The target was a helix-turn-helix transcriptional regulator from Lachnospiraceae.

Target sequence: RFIKKCLLKCLKLRYHYSKEDYEELLVNYLKHLLIMLHRLDSHKPKGKNRLLMEEMDSAVRYFHENYTKAISIEEYATEHHMSISWFIRNFKEYTEATPTQYIQSLRISNAQTLLETTNYNVSEIAQILGYDDPFYFSRVFKKQSGLSPSEFRKQLQQDT

Starting binder: SSRELRRFARFLAGMREAVDGIKEYIRDNGISDREVLDAADRLELLVDSGEEAAAIEEQLLRELDEEERNS

Predicted structure:
Amino acid sequence: RFIKKCLLKCLKLRYHYSKEDYEELLVNYLKHLLIMLHRLDSHKPKGKNRLLMEEMDSAVRYFHENYTKAISIEEYATEHHMSISWFIRNFKEYTEATPTQYIQSLRISNAQTLLETTNYNVSEIAQILGYDDPFYFSRVFKKQSGLSPSEFRKQLQQDT
Amino acid sequence: SSRELRRFARFLAGMREAVDGIKEYIRDNGISDREVLDAADRLELLVDSGEEAAAIEEQLLRELDEEERNS
């Protein structure tokens, strides 16, 4: 019985935080998000190419909703009646990143969140974020963040 | 304890409902502000992770209770 309770305690270390601390984290994230939504001006930017801006905004929202799945830039552009080259050029002008670069940045940013808040291993994180190969994921992660996923997690624990 | 876990699970269910409502609001109002979209993604990811952790803990507590009954 004592050993079983000790084992359960060890398995609960799978959380980075106690339940109460995790609840506080989630509430703080929600409050911050609601404040940003409250401040948000839903008025569209004034200027030329309003329809162009709306098309690029739609692509940005689509990528945020679907970044963990395979996304074909070709299929997206075709379904929205845009040539692939036109879409890539205008998306890059609007966001300062190609569609592929934008999606990869979303995945890496969310990988950092998982590394900070969970005990998922690197392979599990890669799978969650839509990578088939954890070695490729680690390479991309290091290129964009400067540290491997393991080094990044270790740095966070030292900064506690 | 089972009581503490049930309370946490109810909290996460409330957060899930909030995340779902916010994502619907973002979609319905055509919001593309990158900070807002990033924050919504992070909150959803955190709720997903909490729900998985709670489910794992629930299963472990059931297995411990079964072992106590069988011993």

All structures and binding outcomes here were predicted, and none was tested by experiment.

## Mutant 1: positions 33 and 43

Asp33→Glu altered the binder's loop and Leu43→Met its second helix. The starting design, the first baseline, had no reliable pose from which to read contacts. The swaps were predicted to impair binding. The mutant also lacked a dependable pose, leaving the decline unexplained.

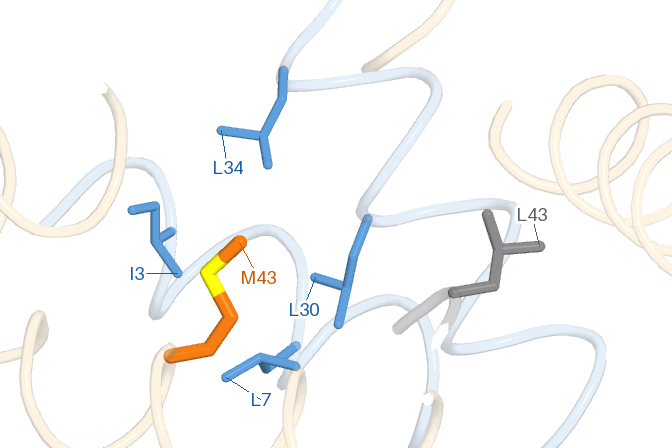
Leu43→Met near target Leu30 and Leu34, with the old binder laid onto the new pose (old side chain gray, new orange, target blue). Dashes in these pictures mark polar contacts in a single prediction; the text counts only contacts that most of the models share.

## Mutant 2: positions 46 and 49

Leu46→Ala and Ser49→Phe lay in the second helix, still without known partners. The pair helped predicted binding and became the baseline. A credible pose emerged: Ala46 touched target Tyr29 and made a backbone hydrogen bond to Tyr22, while Phe49 lay against target Tyr15, Tyr22, Thr118 and Tyr120. A phenyl ring plausibly suited these aromatic neighbors, though neither swap was tested alone.

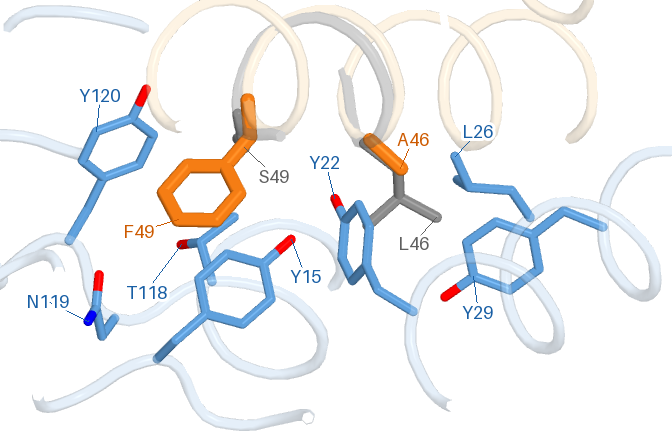
Leu46→Ala and Ser49→Phe among target Tyr15, Tyr22, Tyr29 and Tyr120.

## Mutant 3: positions 34 and 52

Arg34→Pro and Glu52→Val replaced second-helix residues that hydrogen-bonded to target Ser105 and Tyr120, respectively; Arg34 also touched target Tyr102. The mutant underperformed the baseline in the prediction. Its pose became uncertain, perhaps because neither new side chain could hydrogen-bond.

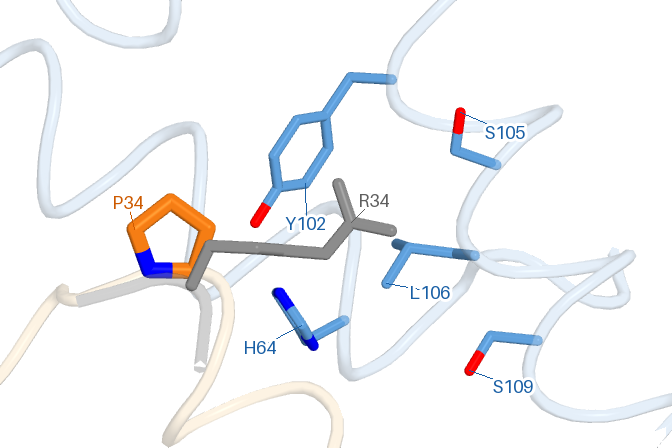
Arg34→Pro near target Tyr102 and Ser105.

## Mutant 4: positions 45 and 46

Leu45→Gln removed a leucine resting on target Asn110 and Leu114, and Ala46→Tyr enlarged the residue beside target Tyr22 and Tyr29. The baseline was by far the better predicted binder. No convincing pose remained. Glutamine may have been too polar for its site, or tyrosine too bulky.

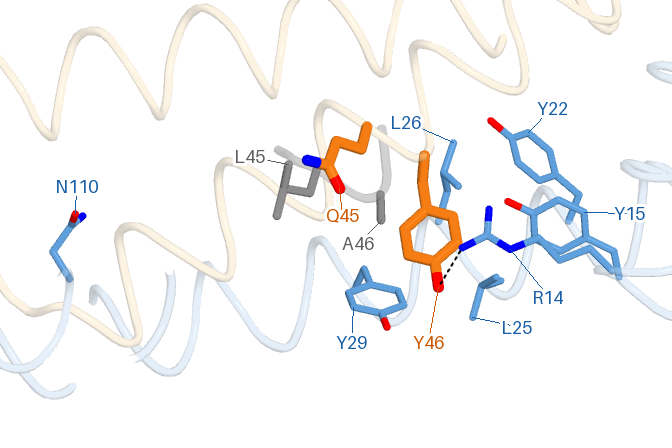
Ala46→Tyr and Leu45→Gln near target Tyr22, Tyr29 and Asn110.

## Mutant 5: positions 32 and 42

Ser32→Ala changed a loop residue that hydrogen-bonded to target Asp57 and touched Val60. Arg42→Lys lay in the second helix, against target Tyr29 and Thr113. The swaps boosted predicted binding and were carried forward. Both residues kept their neighbors, and the hydrogen bond disappeared. That bond seemed dispensable, but the contacts did not explain the gain.

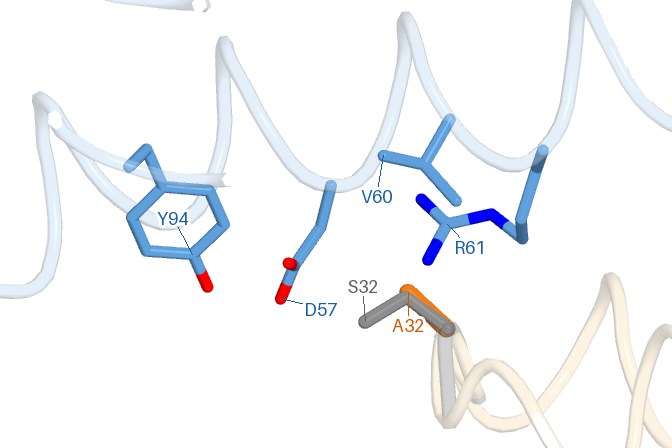
Ser32→Ala beside target Asp57 and Val60.

## Mutant 6: positions 36 and 45

Val36→Leu and Leu45→Met changed second-helix residues facing target Met36 and Leu37, and Asn110 and Leu114, respectively. The pair greatly hindered predicted binding. Both kept those partners and Leu36 added target Leu33, but the binder's Ala39 lost Leu33 and its Arg34 lost the bond to target Ser105. Despite new contacts from the first helix, the altered shapes may have fitted less well.

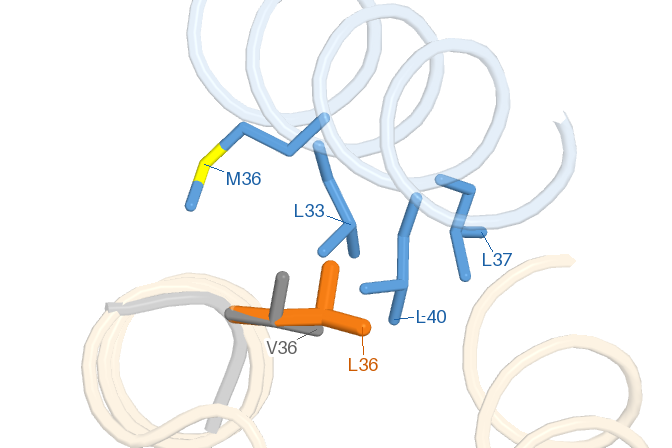
Val36→Leu among target Leu33, Met36, Leu37 and Leu40.

## Mutant 7: positions 49 and 57

Phe49→Tyr added a hydroxyl to the ring nestled among target Arg14, Tyr22, Thr118 and Tyr120. Glu57→Ala, farther along the helix, removed a salt bridge to target Lys19, a hydrogen bond to Tyr15 and contact with Leu11. The mutant fell far below the baseline in predicted binding. It had no reliable pose; a poorly accommodated hydroxyl or the lost charge pair could have been responsible.

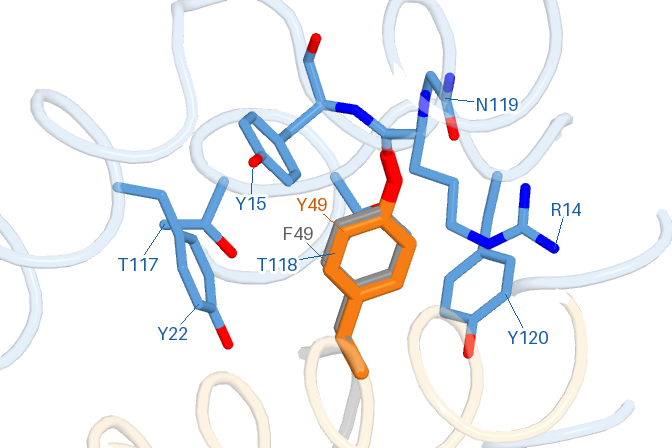
Phe49→Tyr among target Arg14, Tyr22, Thr118 and Tyr120.

## Mutant 8: positions 39 and 52

Ala39→Val enlarged a second-helix residue touching target Leu33, and Glu52→Asp shortened one that lay against and hydrogen-bonded to target Tyr120. Of the two designs, the predictions preferred the baseline. Val39 additionally reached target Tyr29 and Met36, while Asp52 kept only its hydrogen bond. The binder's Ile31, Arg34 and Ala46 lost contacts as Leu37 and Leu43 gained some, suggesting a shifted helix.

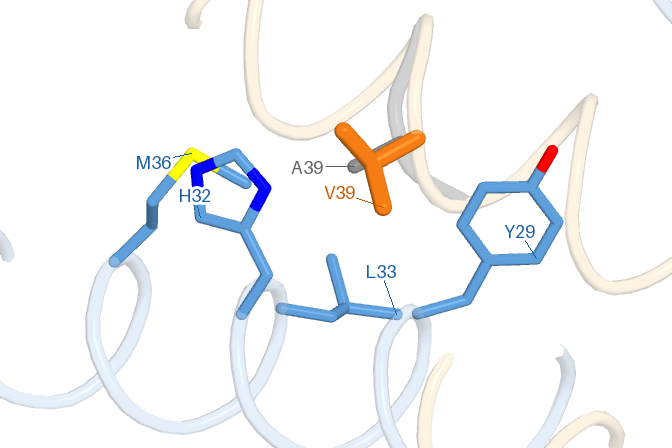
Ala39→Val near target Tyr29, Leu33 and Met36.

## Mutant 9: positions 33 and 46

Asp33→Ala trimmed a loop residue on target Leu40, and Ala46→Leu restored the original residue beside target Tyr22 and Tyr29. The swaps improved predicted binding, giving a new baseline. Ala33 only grazed Leu40, while Leu46 kept the backbone bond and touched target Leu25, Leu26 and Tyr29. Fuller hydrophobic packing, removal of a charge beside a leucine, or both may have helped.

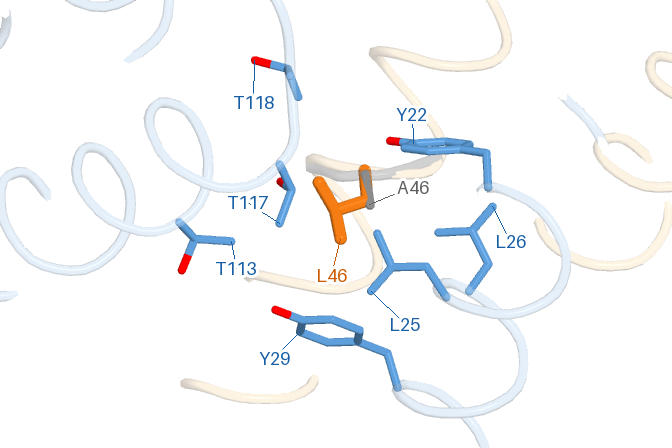
Ala46→Leu among target Tyr22, Leu25, Leu26 and Tyr29.

## Mutant 10: positions 34 and 49

Arg34→Pro removed a side chain contacting target Tyr102, Ser105 and Leu106; Phe49→Ala removed the ring against target Tyr22, Thr118 and Tyr120. Together they hindered predicted binding. Pro34 merely brushed target His64 and Tyr102, Ala49 retained only Tyr120, and the binder's Ala53 and Glu57 lost target Tyr15. Both replacements were probably too short to span their sites.

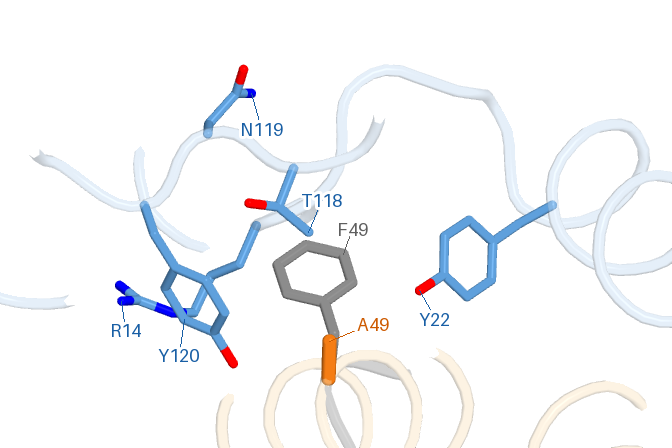
Phe49→Ala near target Tyr22, Thr118 and Tyr120.

## Mutant 11: positions 38 and 53

Asp38→Gln changed a second-helix residue that scarcely reached target His64 and Leu106. Ala53→Gln lengthened one that touched target Tyr15 and bonded to it through the backbone. The mutant was predicted to outperform the baseline and replaced it. Gln38 remained peripheral, while Gln53 stayed against Tyr15 and now hydrogen-bonded to target Arg14. The amide's reach offered a plausible explanation, though losing the charge at 38 could also have contributed.

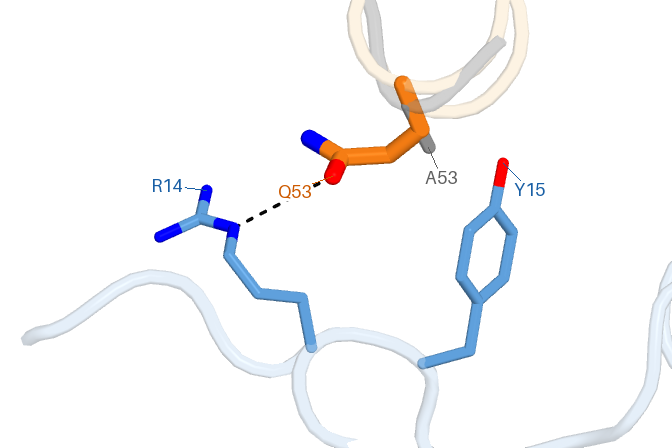
Ala53→Gln beside target Arg14 and Tyr15.

## Mutant 12: positions 29 and 34

Asn29→Arg changed a first-helix residue without a consistent partner. Arg34→Pro removed an arginine that now touched target Tyr102 and hydrogen-bonded to the backbone of Thr95. The better predicted binder was the baseline. Arg29 formed a salt bridge with target Asp41, but Pro34 made only glancing contacts and the binder's Glu4 left target Lys19. The new bridge apparently did not cover the losses.

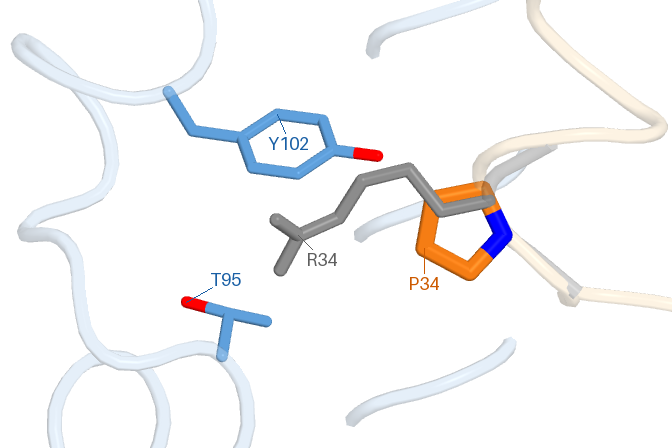
Arg34→Pro near target Thr95 and Tyr102.

## Mutant 13: positions 34 and 58

Arg34→Pro again removed the contacts with target Thr95 and Tyr102, this time with Glu58→Gln at a second-helix site lacking a steady partner. The swaps impaired predicted binding. Pro34 only skimmed target His64 and Tyr102, and Gln58 remained unengaged. This made loss of arginine's reach the likelier cause, consistent with every Pro34 mutant.

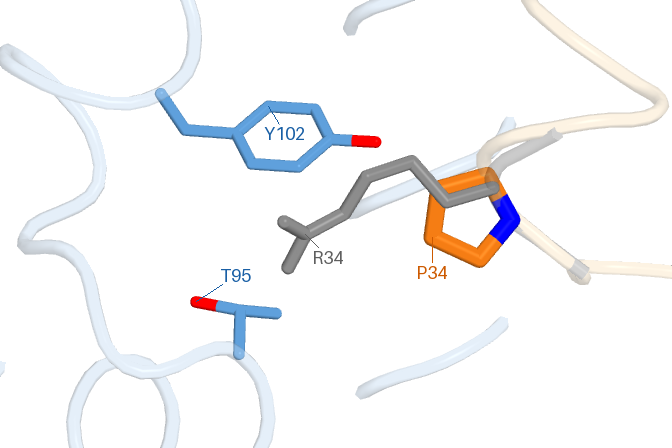
Arg34→Pro beside target Thr95 and Tyr102.

## Mutant 14: positions 45 and 46

Leu45→Phe replaced the contact with target Asn110 and Leu114, and Leu46→Asn the packing against target Leu26, Tyr29 and Thr113. The pair severely hindered predicted binding. No trustworthy pose was found. The ring may have crowded its site, while the amide likely suited its hydrophobic surroundings poorly.

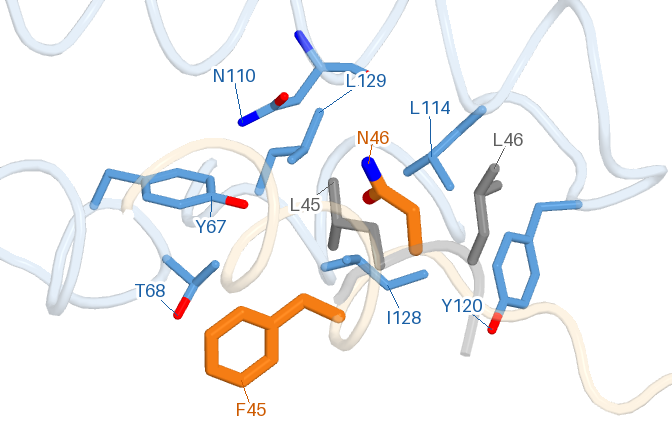
Leu46→Asn and Leu45→Phe, with the mutant laid onto the earlier pose, near target Asn110, Leu114 and Tyr120.

## Mutant 15: positions 39 and 49

Ala39→Leu enlarged a residue in light contact with target Leu33 and Met36; Phe49→Ile replaced the ring against target Tyr22, Thr118 and Tyr120. The mutant trailed the baseline in predicted binding. Leu39 reached target Tyr29, His32 and Leu33, while Ile49 exchanged Tyr22 for Leu114. Extra bulk at 39 or lost aromatic packing at 49 may have outweighed the new contacts.

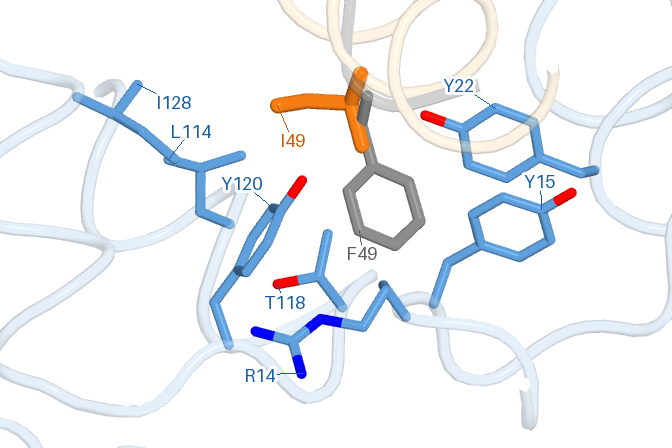
Phe49→Ile among target Tyr22, Leu114, Thr118 and Tyr120.

## Mutant 16: positions 8 and 64

Phe8→Met replaced a first-helix ring lying on target Lys19, Tyr22 and Glu23. Leu64→Ala shortened a second-helix residue touching target Lys4. The predictions favored the baseline over the mutant. Met8 retained only Glu23 and Ala64 hardly reached Lys4, so both probably buried less surface.

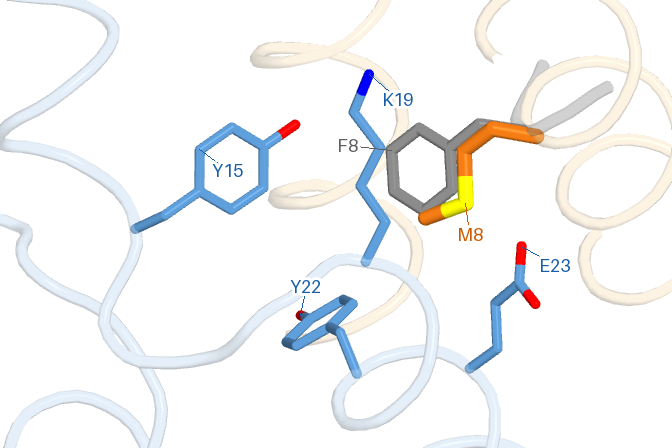
Phe8→Met near target Lys19, Tyr22 and Glu23.

## Mutant 17: positions 36 and 39

Val36→Trp and Ala39→Phe placed rings where valine had met target Met36, Leu37 and Leu40 and alanine had grazed target Leu33 and Met36. The swaps sharply impaired predicted binding. Trp36 added Leu33, and Phe39 lay on target Tyr29 and Met36, but the binder's Glu4 and Leu60 lost target Lys19 and Leu11. The added bulk may have levered distant parts of the binder away.

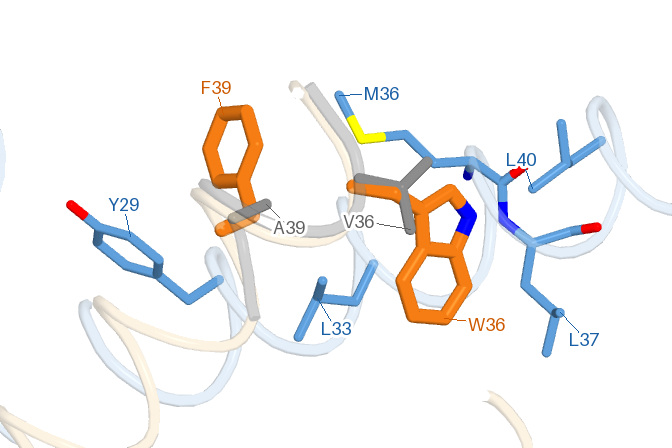
Val36→Trp and Ala39→Phe near target Tyr29, Leu33, Met36 and Leu37.

## What the predictions favored

Mutant 11 was the best design, with a confidently modelled interface and far better predicted binding than the start. It carried Ser32→Ala, Asp33→Ala, Asp38→Gln, Arg42→Lys, Ser49→Phe and Ala53→Gln.

Final binder: SSRELRRFARFLAGMREAVDGIKEYIRDNGIAAREVLQAADKLELLVDFGEEQAAIEEQLLRELDEEERNS

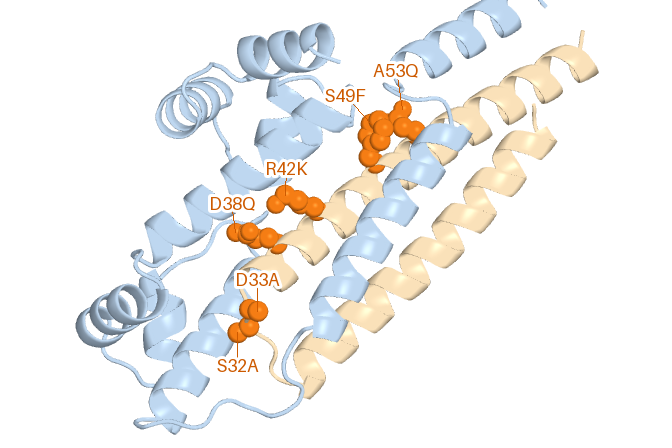
The final complex, with the target pale blue, the binder pale orange and side chains differing from the start shown as orange spheres.

Because swaps came in pairs, individual preferences remained inferences. The predictions favored a hydrophobic core on the binder's second helix: Leu45 against target Leu114, Leu46 against target Leu26 and Tyr29, and Phe49 among target Tyr22, Thr118 and Tyr120. On the first helix, Phe8 covered target Tyr22, while the untested Phe11, Met15 and Ile22 followed the target's hydrophobic stripe from Leu26 to Leu37.

Around this core, the models favored long polar side chains: Arg34 reaching target Thr95 and Tyr102, Glu52 bonding to target Tyr120, Gln53 to target Arg14, and Glu57 pairing with target Lys19. Alanine sufficed at loop positions 32 and 33.

They disfavored mutants with proline at 34, tyrosine or asparagine at 46, any tested replacement of Leu45 or Phe49, or residues larger than valine at 36 or alanine at 39, even when those larger residues touched more of the target.